# Substitutions in a minibinder against a bacterial sterol carrier protein

The target was a bacterial sterol carrier protein.

Target sequence: MSDIGGIVAGIKEKMKAEPDRVAKLAGLTATYQFNLSGEGGGGFYVSIADGVATIEEGTIDSPKCTVSVSLDNFTKITEGKLNPTAAFMSGQLKVSGDMSLAMKLQSIIG

Starting binder sequence: SRVEHAAVALLLAQNDEDRQEVLNGYTREELVEIGQLLDKLFPEAAEGDDFSKMTRKELKKTIRKRVRRILQ

The two are predicted to dock like this:
Amino acid sequence: MSDIGGIVAGIKEKMKAEPDRVAKLAGLTATYQFNLSGEGGGGFYVSIADGVATIEEGTIDSPKCTVSVSLDNFTKITEGKLNPTAAFMSGQLKVSGDMSLAMKLQSIIG
Amino acid sequence: SRVEHAAVALLLAQNDEDRQEVLNGYTREELVEIGQLLDKLFPEAAEGDDFSKMTRKELKKTIRKRVRRILQ
Repeated sequence: MSDIGGIVAGIKEKMKAEPDRVAKLAGLTATYQFNLSGEGGGGFYVSIADGVATIEEGTIDSPKCTVSVSLDNFTKITEGKLNPTAAFMSGQLKVSGDMSLAMKLQSIIG
Repeated sequence: SRVEHAAVALLLAQNDEDRQEVLNGYTREELVEIGQLLDKLFPEAAEGDDFSKMTRKELKKTIRKRVRRILQ
């Protein structure tokens, strides 16, 4: 299983285990592209529509919000070992595109 | 913008201590803009506050409370 495949599976399990995350996204139609740099890295994207989130490996055309971070730092964020606010403020995690969508990132990666 | 950057940082934060640290880096005038932006983007959490009439201390407390409402 690739590192990206494992990450996608983990996000799917988190969304399933914590249905309130998806409920907070009700009414949102958006696509987030995640670009994970470094060895073992790659892309995945999260599509949200009608209170449902789908997660797929790869790169989607014209995402509304793009998140760029190293694979290592993304893993640390998901494991609670790196503070996502600190990573964002230092530039280790970068966000581009629609900032109103960026403001909903905690529901996805928190 | 600095105001948008602040809002993203506040909403990524996992606790109030981190939110307070972020807010400590902004002027009163910027905090007014941050509060107004949050209410514009998340009207379901808005409370009808007039941020421009608040002190810096009141702004920081109100913005932290508003972020918690948005994230709940």

All structures and binding outcomes were predicted from computed models, not measured.

## 1. A9I, D18E and L71F

In simulations of the complex, the A9I/D18E/L71F variant was predicted to bind far less favorably than the starting design, which remained the current lead. Binder Ala9 had rested against target Phe88 and Met89, with a backbone hydrogen bond to Thr85. Binder Asp18 had hydrogen-bonded to target Asn83, and binder Leu71 had made a backbone hydrogen bond to target Lys24. The variant could not be placed reliably on the target, and no single substitution could be blamed.

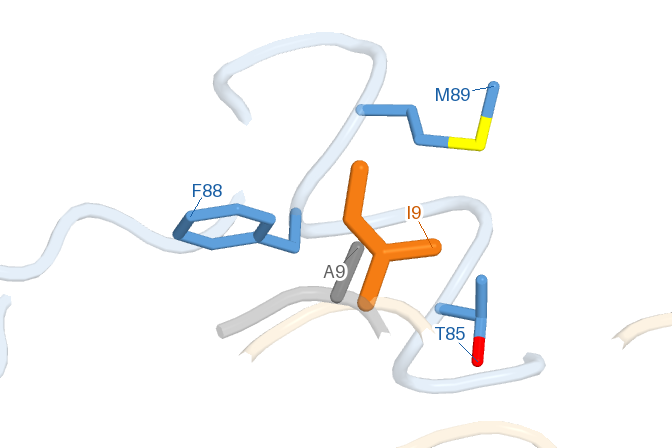
A9I beside target Thr85, Phe88 and Met89, with the old side chain in gray, the new one in orange and target residues in blue. The close-ups each come from a single predicted structure, whose polar contacts are dashed; the text counts only contacts that most of the models share.

## 2. H5F

With H5F in the binder, the complex was predicted to form about as readily as before, and the lead was kept. Phenylalanine lay against target Phe88 and Met89 just as histidine had, so a more hydrophobic ring brought no evident benefit.

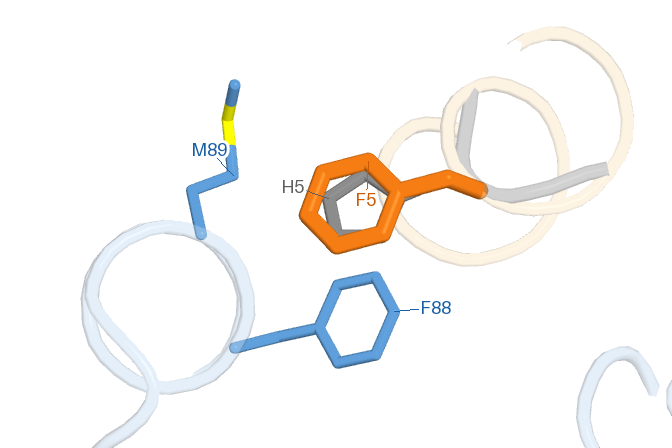
H5F with target Phe88 and Met89.

## 3. V8Y, A13H and L71Y

The predicted consequence of V8Y, A13H and L71Y was greatly weakened binding, and the set was discarded. In the lead, Val8 sat against target Phe88 and Met103, Ala13 made backbone hydrogen bonds to target Thr85 and Gln106, and Leu71 made one to target Lys24. Each substitution introduced a bulky ring, making crowding plausible, but the variant gave no trustworthy binding geometry to confirm it.

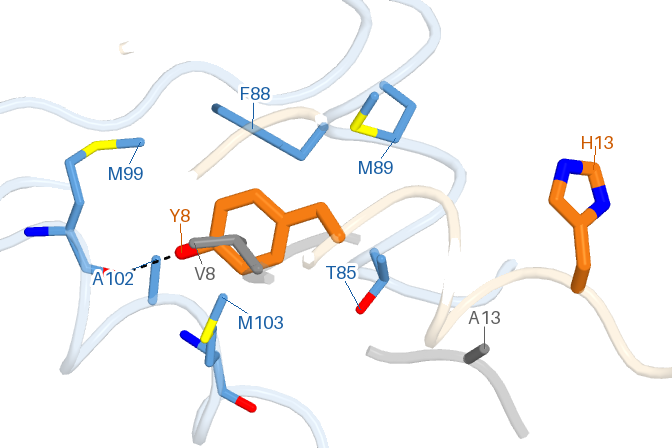
V8Y and A13H with nearby target residues, including Thr85, Phe88 and Met103.

## 4. V8F, A9Q and Q14E

Of the current lead and the V8F/A9Q/Q14E variant, the better predicted binder was the lead, by a wide margin. Its Val8 and Ala9 both touched target Phe88, while its Gln14 leaned on target Pro84. The variant had no well-defined bound position. Enlarging small interface residues may have held the binder's first helix away from the target, although the new charge at position 14 could also have contributed.

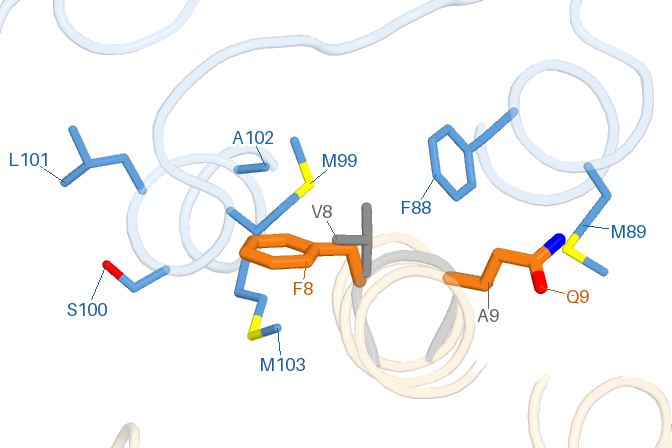
V8F and A9Q, laid onto the earlier design's pose, near target Phe88, Met89, Met99 and Met103.

## 5. A13R, Q14L and F42L

When modeled with the target, the A13R/Q14L/F42L variant was predicted to bind far less favorably than the current lead and was dropped. The substitutions altered both the binder loop that met target Pro84, Thr85 and Gln106 and binder Phe42, which lay against target Met103. No dependable complex emerged, and their individual effects remained unresolved.

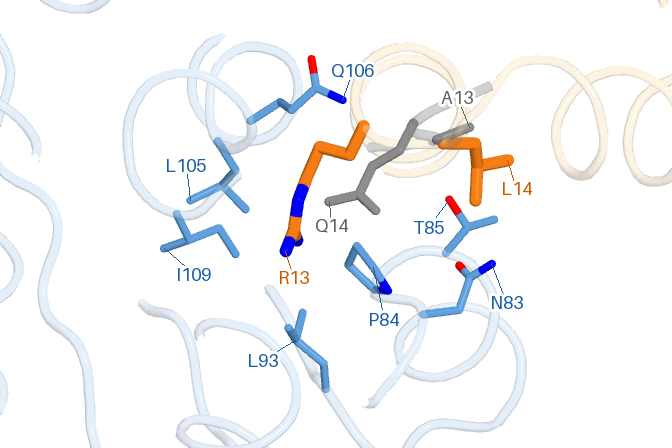
A13R and Q14L, laid onto the earlier design's pose, near target Asn83, Pro84, Thr85 and Gln106.

## 6. H5D

After H5D, the complex was expected to form about as readily as with the current lead, so binder His5 stayed. Aspartate kept the contact with target Phe88 but no longer reached Met89. Histidine, phenylalanine and aspartate thus fared alike despite their different sizes and charges, suggesting that this side chain contributed little.

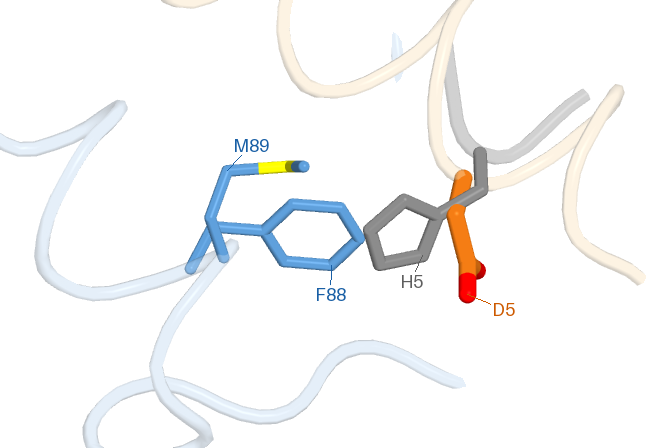
H5D with target Phe88 and Met89.

## 7. L12A

The computed consequence of L12A was much weaker binding, and the lead was unchanged. Binder Leu12 had packed against target Phe88 and formed a backbone hydrogen bond to Gln106. With alanine, the binder found no convincing placement. Because alanine can still form backbone hydrogen bonds and favors helices, the missing hydrophobic bulk was the likely cause.

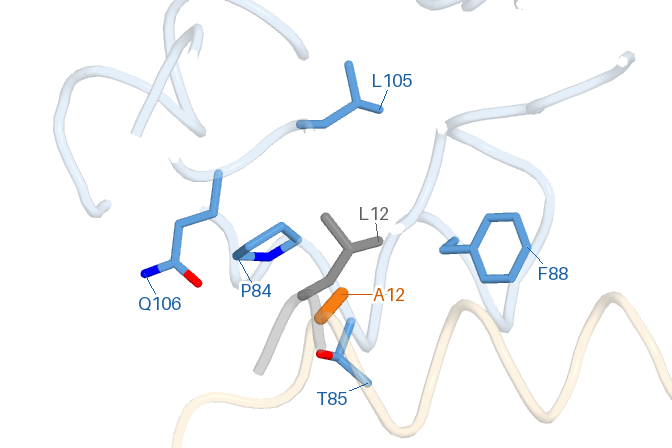
L12A with target Pro84, Thr85, Phe88, Leu105 and Gln106.

## 8. A13H

Between the current lead and the A13H variant, the lead was predicted to be by far the better binder. Its Ala13, just beyond the first helix, made backbone hydrogen bonds to target Thr85 and Gln106, whereas the variant's position on the target was uncertain. Such bonds require a close approach, which may have left no room for a ring. This substitution alone could have accounted for the loss in step 3.

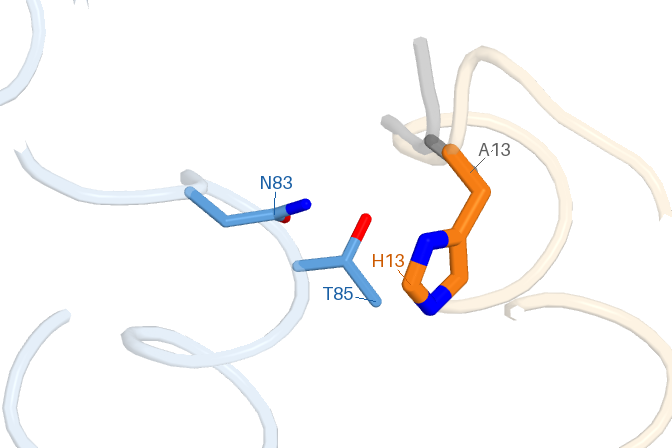
A13H with target Asn83 and Thr85.

## 9. E4A

In simulations, the E4A variant was predicted to bind less favorably than the current lead and was not kept. Binder Glu4 had lain along target Met99, which alanine only grazed, and the backbone hydrogen bond from binder Ala13 to target Gln106 also disappeared. Although glutamate is charged, its methylene groups probably offered methionine a packing surface that alanine was too short to supply.

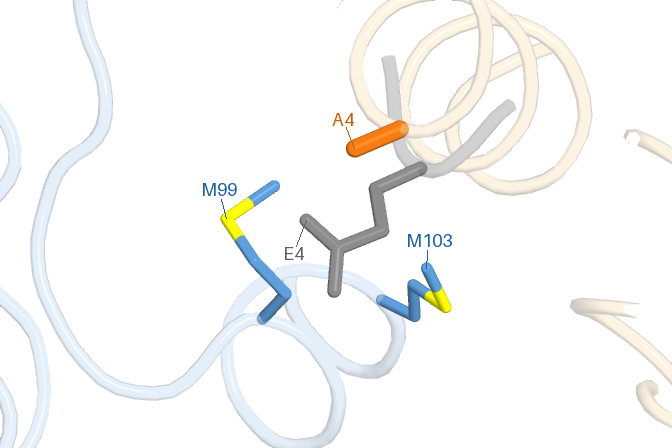
E4A with target Met99 and Met103.

## 10. A13E, F42Y and L71K

With A13E, F42Y and L71K, the complex was predicted to form far less readily, and the lead stood. The original residues had engaged target Thr85 and Gln106, Met103, and Lys24, respectively; the new contacts could not be assigned with confidence. Given step 8, enlargement of binder Ala13 was a reasonable suspect, though it was not isolated here.

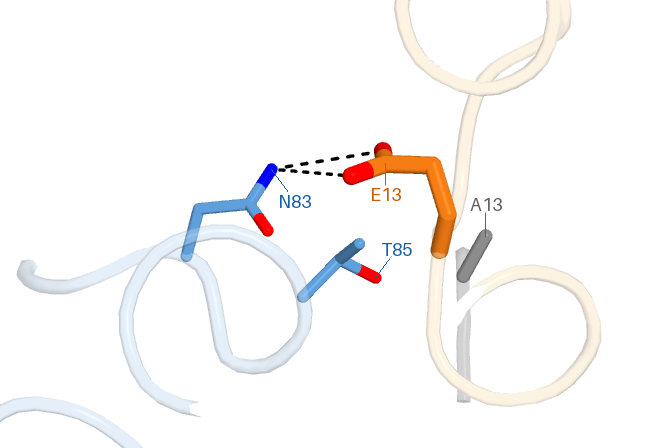
A13E with target Asn83 and Thr85.

## 11. A13Y, Q14S and L37F

The modeled consequence of A13Y, Q14S and L37F was sharply weakened binding, and none was retained. Binder Leu37 had only brushed target Met103, while binder Ala13 and Gln14 had met target Pro84, Thr85 and Gln106. The variant lacked a reliable bound arrangement. This again fitted a shortage of space at position 13, without clearing the other substitutions.

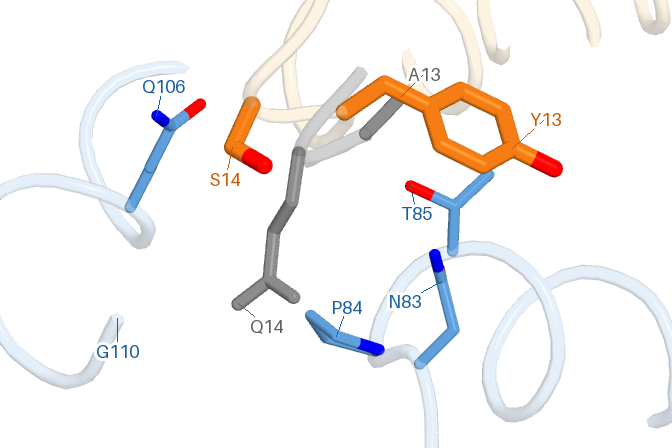
A13Y and Q14S with target Asn83, Pro84, Thr85, Gln106 and Gly110.

## 12. Q14L, L37V and Q72M

Of the current lead and the Q14L/L37V/Q72M variant, the predictions strongly preferred the lead. There, Gln14 touched target Pro84, Leu37 scarcely reached target Met103, and Gln72 made a backbone hydrogen bond to target Lys24. The variant yielded no credible complex, and these modest contacts did not explain so large a loss.

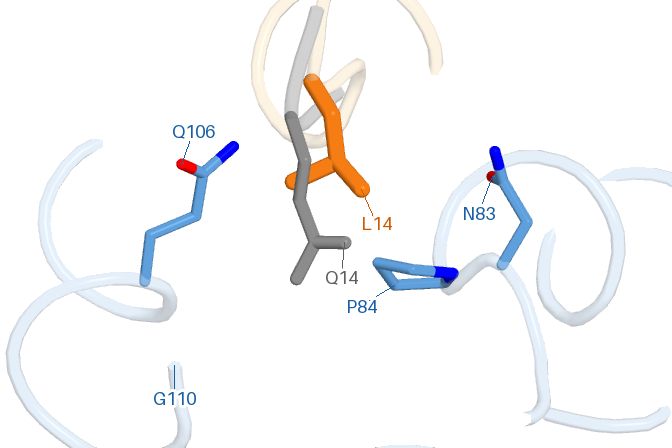
Q14L with target Asn83, Pro84, Gln106 and Gly110.

## 13. L12Y

In the simulated complex, the L12Y variant was predicted to bind less favorably than the current lead and was set aside. Tyrosine kept leucine's contact with target Phe88 and packed against Gln106, but its backbone hydrogen bond went to Thr85 instead of Gln106. Binder Ala13 also lost its bond to target Gln106.

New packing of binder Glu4 against target Met103 and a backbone hydrogen bond from binder Leu41 to target Lys104 did not compensate. Taken with step 7, this suggested that position 12 needed bulk, but that a large ring shifted the fit.

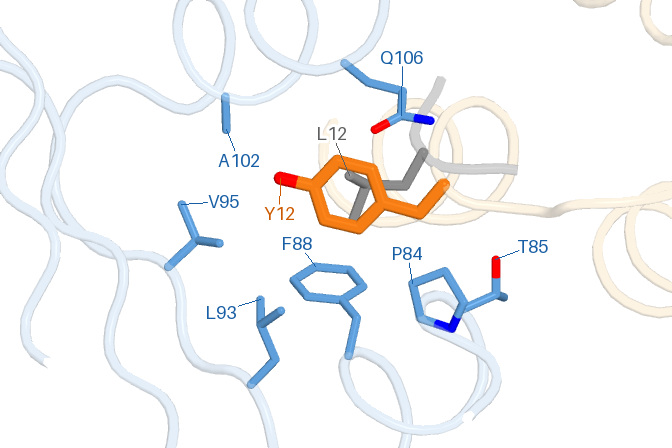
L12Y with surrounding target residues, including Pro84, Thr85, Phe88 and Gln106.

## 14. F42Y

With F42Y, the complex was expected to form about as readily as before, and binder Phe42 was retained. Either ring rested on target Met103, and the added hydroxyl appeared neutral. The loss in step 10 therefore more probably arose from A13E, L71K or the combination of substitutions.

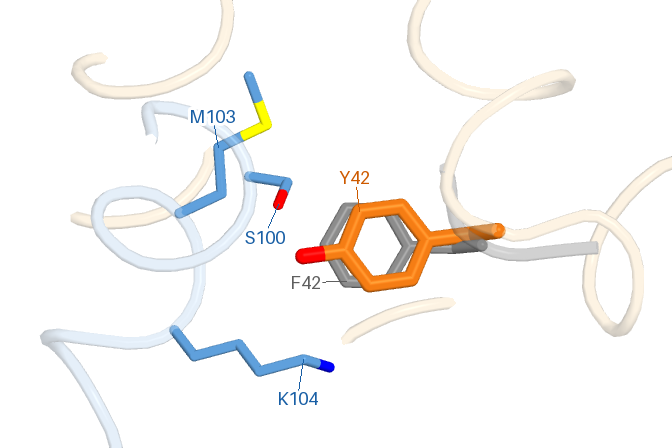
F42Y with target Ser100, Met103 and Lys104.

## 15. R2K, A7L and L41Y

The predicted consequence of R2K, A7L and L41Y was strengthened binding, and this variant became the current lead. Binder position 2 made no lasting target contact as either arginine or lysine. Leu7 met target Met103 as alanine had, but with a larger nonpolar side chain. Tyr41 kept leucine's contact with target Met103 and extended to Ser100, and binder Glu4 also gained contact with Met103.

Fuller burial of this methionine, whose flexible side chain suits both aliphatic and aromatic partners, was a plausible explanation. No substitution could be credited individually.

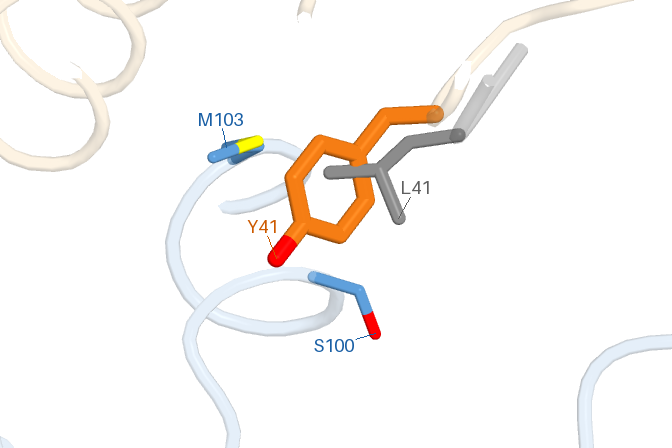
L41Y with target Ser100 and Met103.

## 16. A9L

Between the new lead and its A9L variant, the lead was computed to be much the better binder. Its Ala9 fitted against target Phe88 and Met89 while making a backbone hydrogen bond to Thr85; with leucine, no reliable placement was found. Leucine is chemically suited to those nonpolar neighbors, so size was the probable problem, consistent with the isoleucine and glutamine variants of steps 1 and 4.

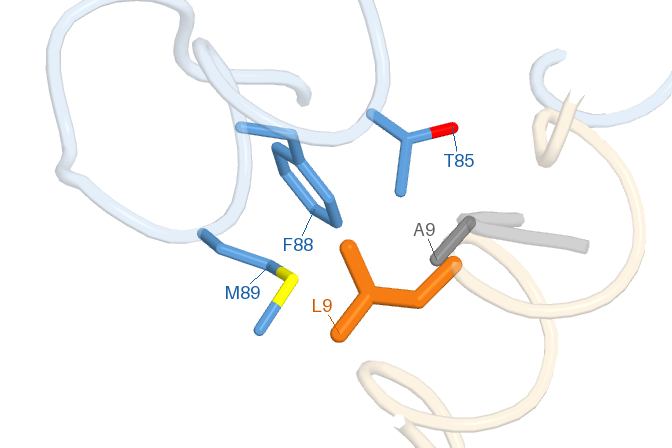
A9L with target Thr85, Phe88 and Met89.

## 17. L7Q

In simulations with the target, the L7Q variant was computed to bind far less favorably than the current lead, so Leu7 stayed. Leucine had pressed against target Met103, whereas glutamine held no persistent contact. Binder Glu4 also lost Met103, and binder Leu71 lost both its backbone hydrogen bond to target Lys24 and its packing against Gln106. A polar amide seemed poorly suited to this nonpolar patch, although that did not establish how much A7L had added in step 15.

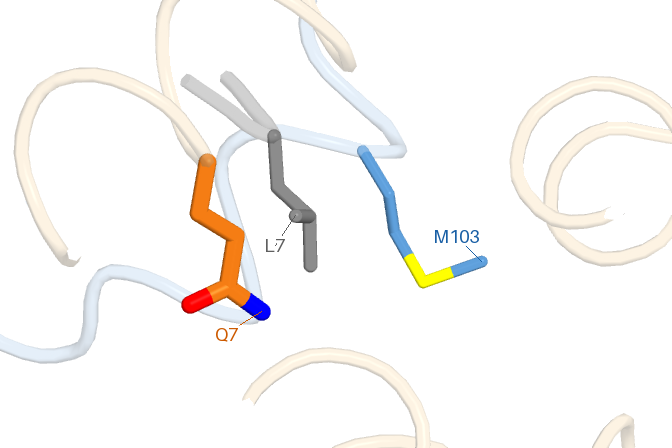
L7Q with target Met103.

## 18. H5F, Q14E and D18E

With H5F, Q14E and D18E, the complex was predicted to form much less readily, and the set was rejected. In the lead, His5 touched target Phe88 and Met89, Gln14 touched target Pro84, and Asp18 hydrogen-bonded to target Asn83. The variant's binding geometry was unresolved. Since H5F had been neutral in the starting design, suspicion fell on the added charge at position 14 or the longer side chain at position 18.

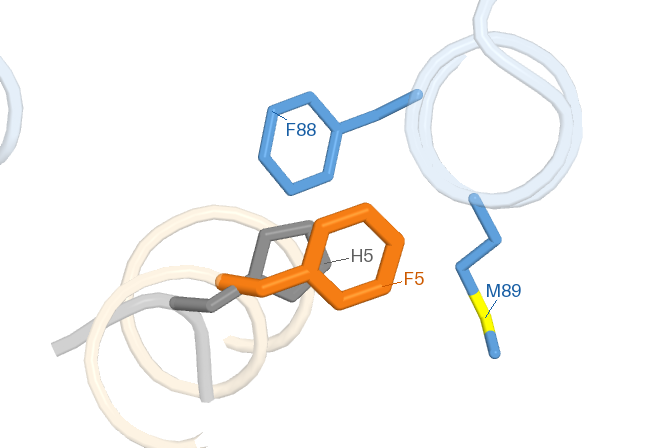
H5F with target Phe88 and Met89.

## 19. L11G

The computed consequence of L11G was strengthened binding, and the variant became the current lead. Glycine gave up leucine's packing against target Met103 but kept the backbone hydrogen bond to Gln106. Binder Leu7 gained contact with target Met99, and binder Val8 reached target Val95 and Met99 while leaving Ala102. Binder Glu4 and Tyr41 stopped packing against target Met103 and Ser100, respectively.

Glycine usually destabilizes a helix, but removing this side chain may have let the first helix settle more closely onto the target.

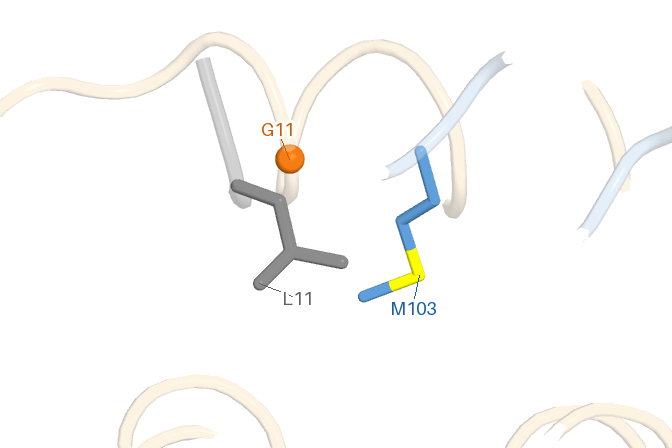
L11G with target Met103.

## Final design and what the target favors

The best design carried R2K, A7L, L11G and L41Y. It was predicted to bind far better than the starting design, and its interface was modeled with confidence.

Final binder sequence: SKVEHALVALGLAQNDEDRQEVLNGYTREELVEIGQLLDKYFPEAAEGDDFSKMTRKELKKTIRKRVRRILQ

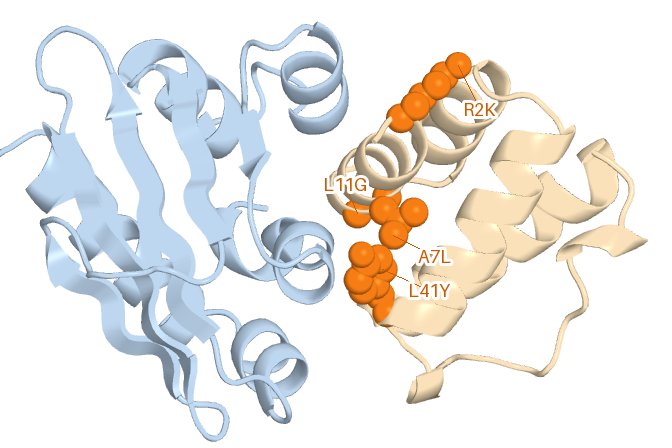
The whole final complex, with the target in pale blue, the binder in pale orange and side chains that differ from the start as orange spheres.

The predictions favored a binder helix laid across the nonpolar surface formed by target Phe88, Met89, Met99 and Met103, with side-chain size matched to each site. Binder position 12 did better with leucine than with alanine or tyrosine, position 7 preferred leucine to polar glutamine, and position 4 preferred the reach of glutamate to alanine. Small residues were favored alongside them: alanine at positions 9 and 13 and glycine at position 11, where backbone hydrogen bonds tied the binder to target Thr85 and Gln106.

Beyond that helix, binder Leu38, Phe42, Val67 and Ile70 surrounded target Met103, while binder Tyr41 met target Met99 and Ser100. Position 42 accepted either phenylalanine or tyrosine, and position 5 tolerated varied chemistry. Binder Val8, Gln14, Asp18 and Leu71 were changed only in unfavorable combinations, so keeping them appeared prudent, though their individual requirements remained unknown.

The predictions argued most clearly against adding bulk at binder position 9 or 13, truncating Leu12, or placing a polar side chain at position 7.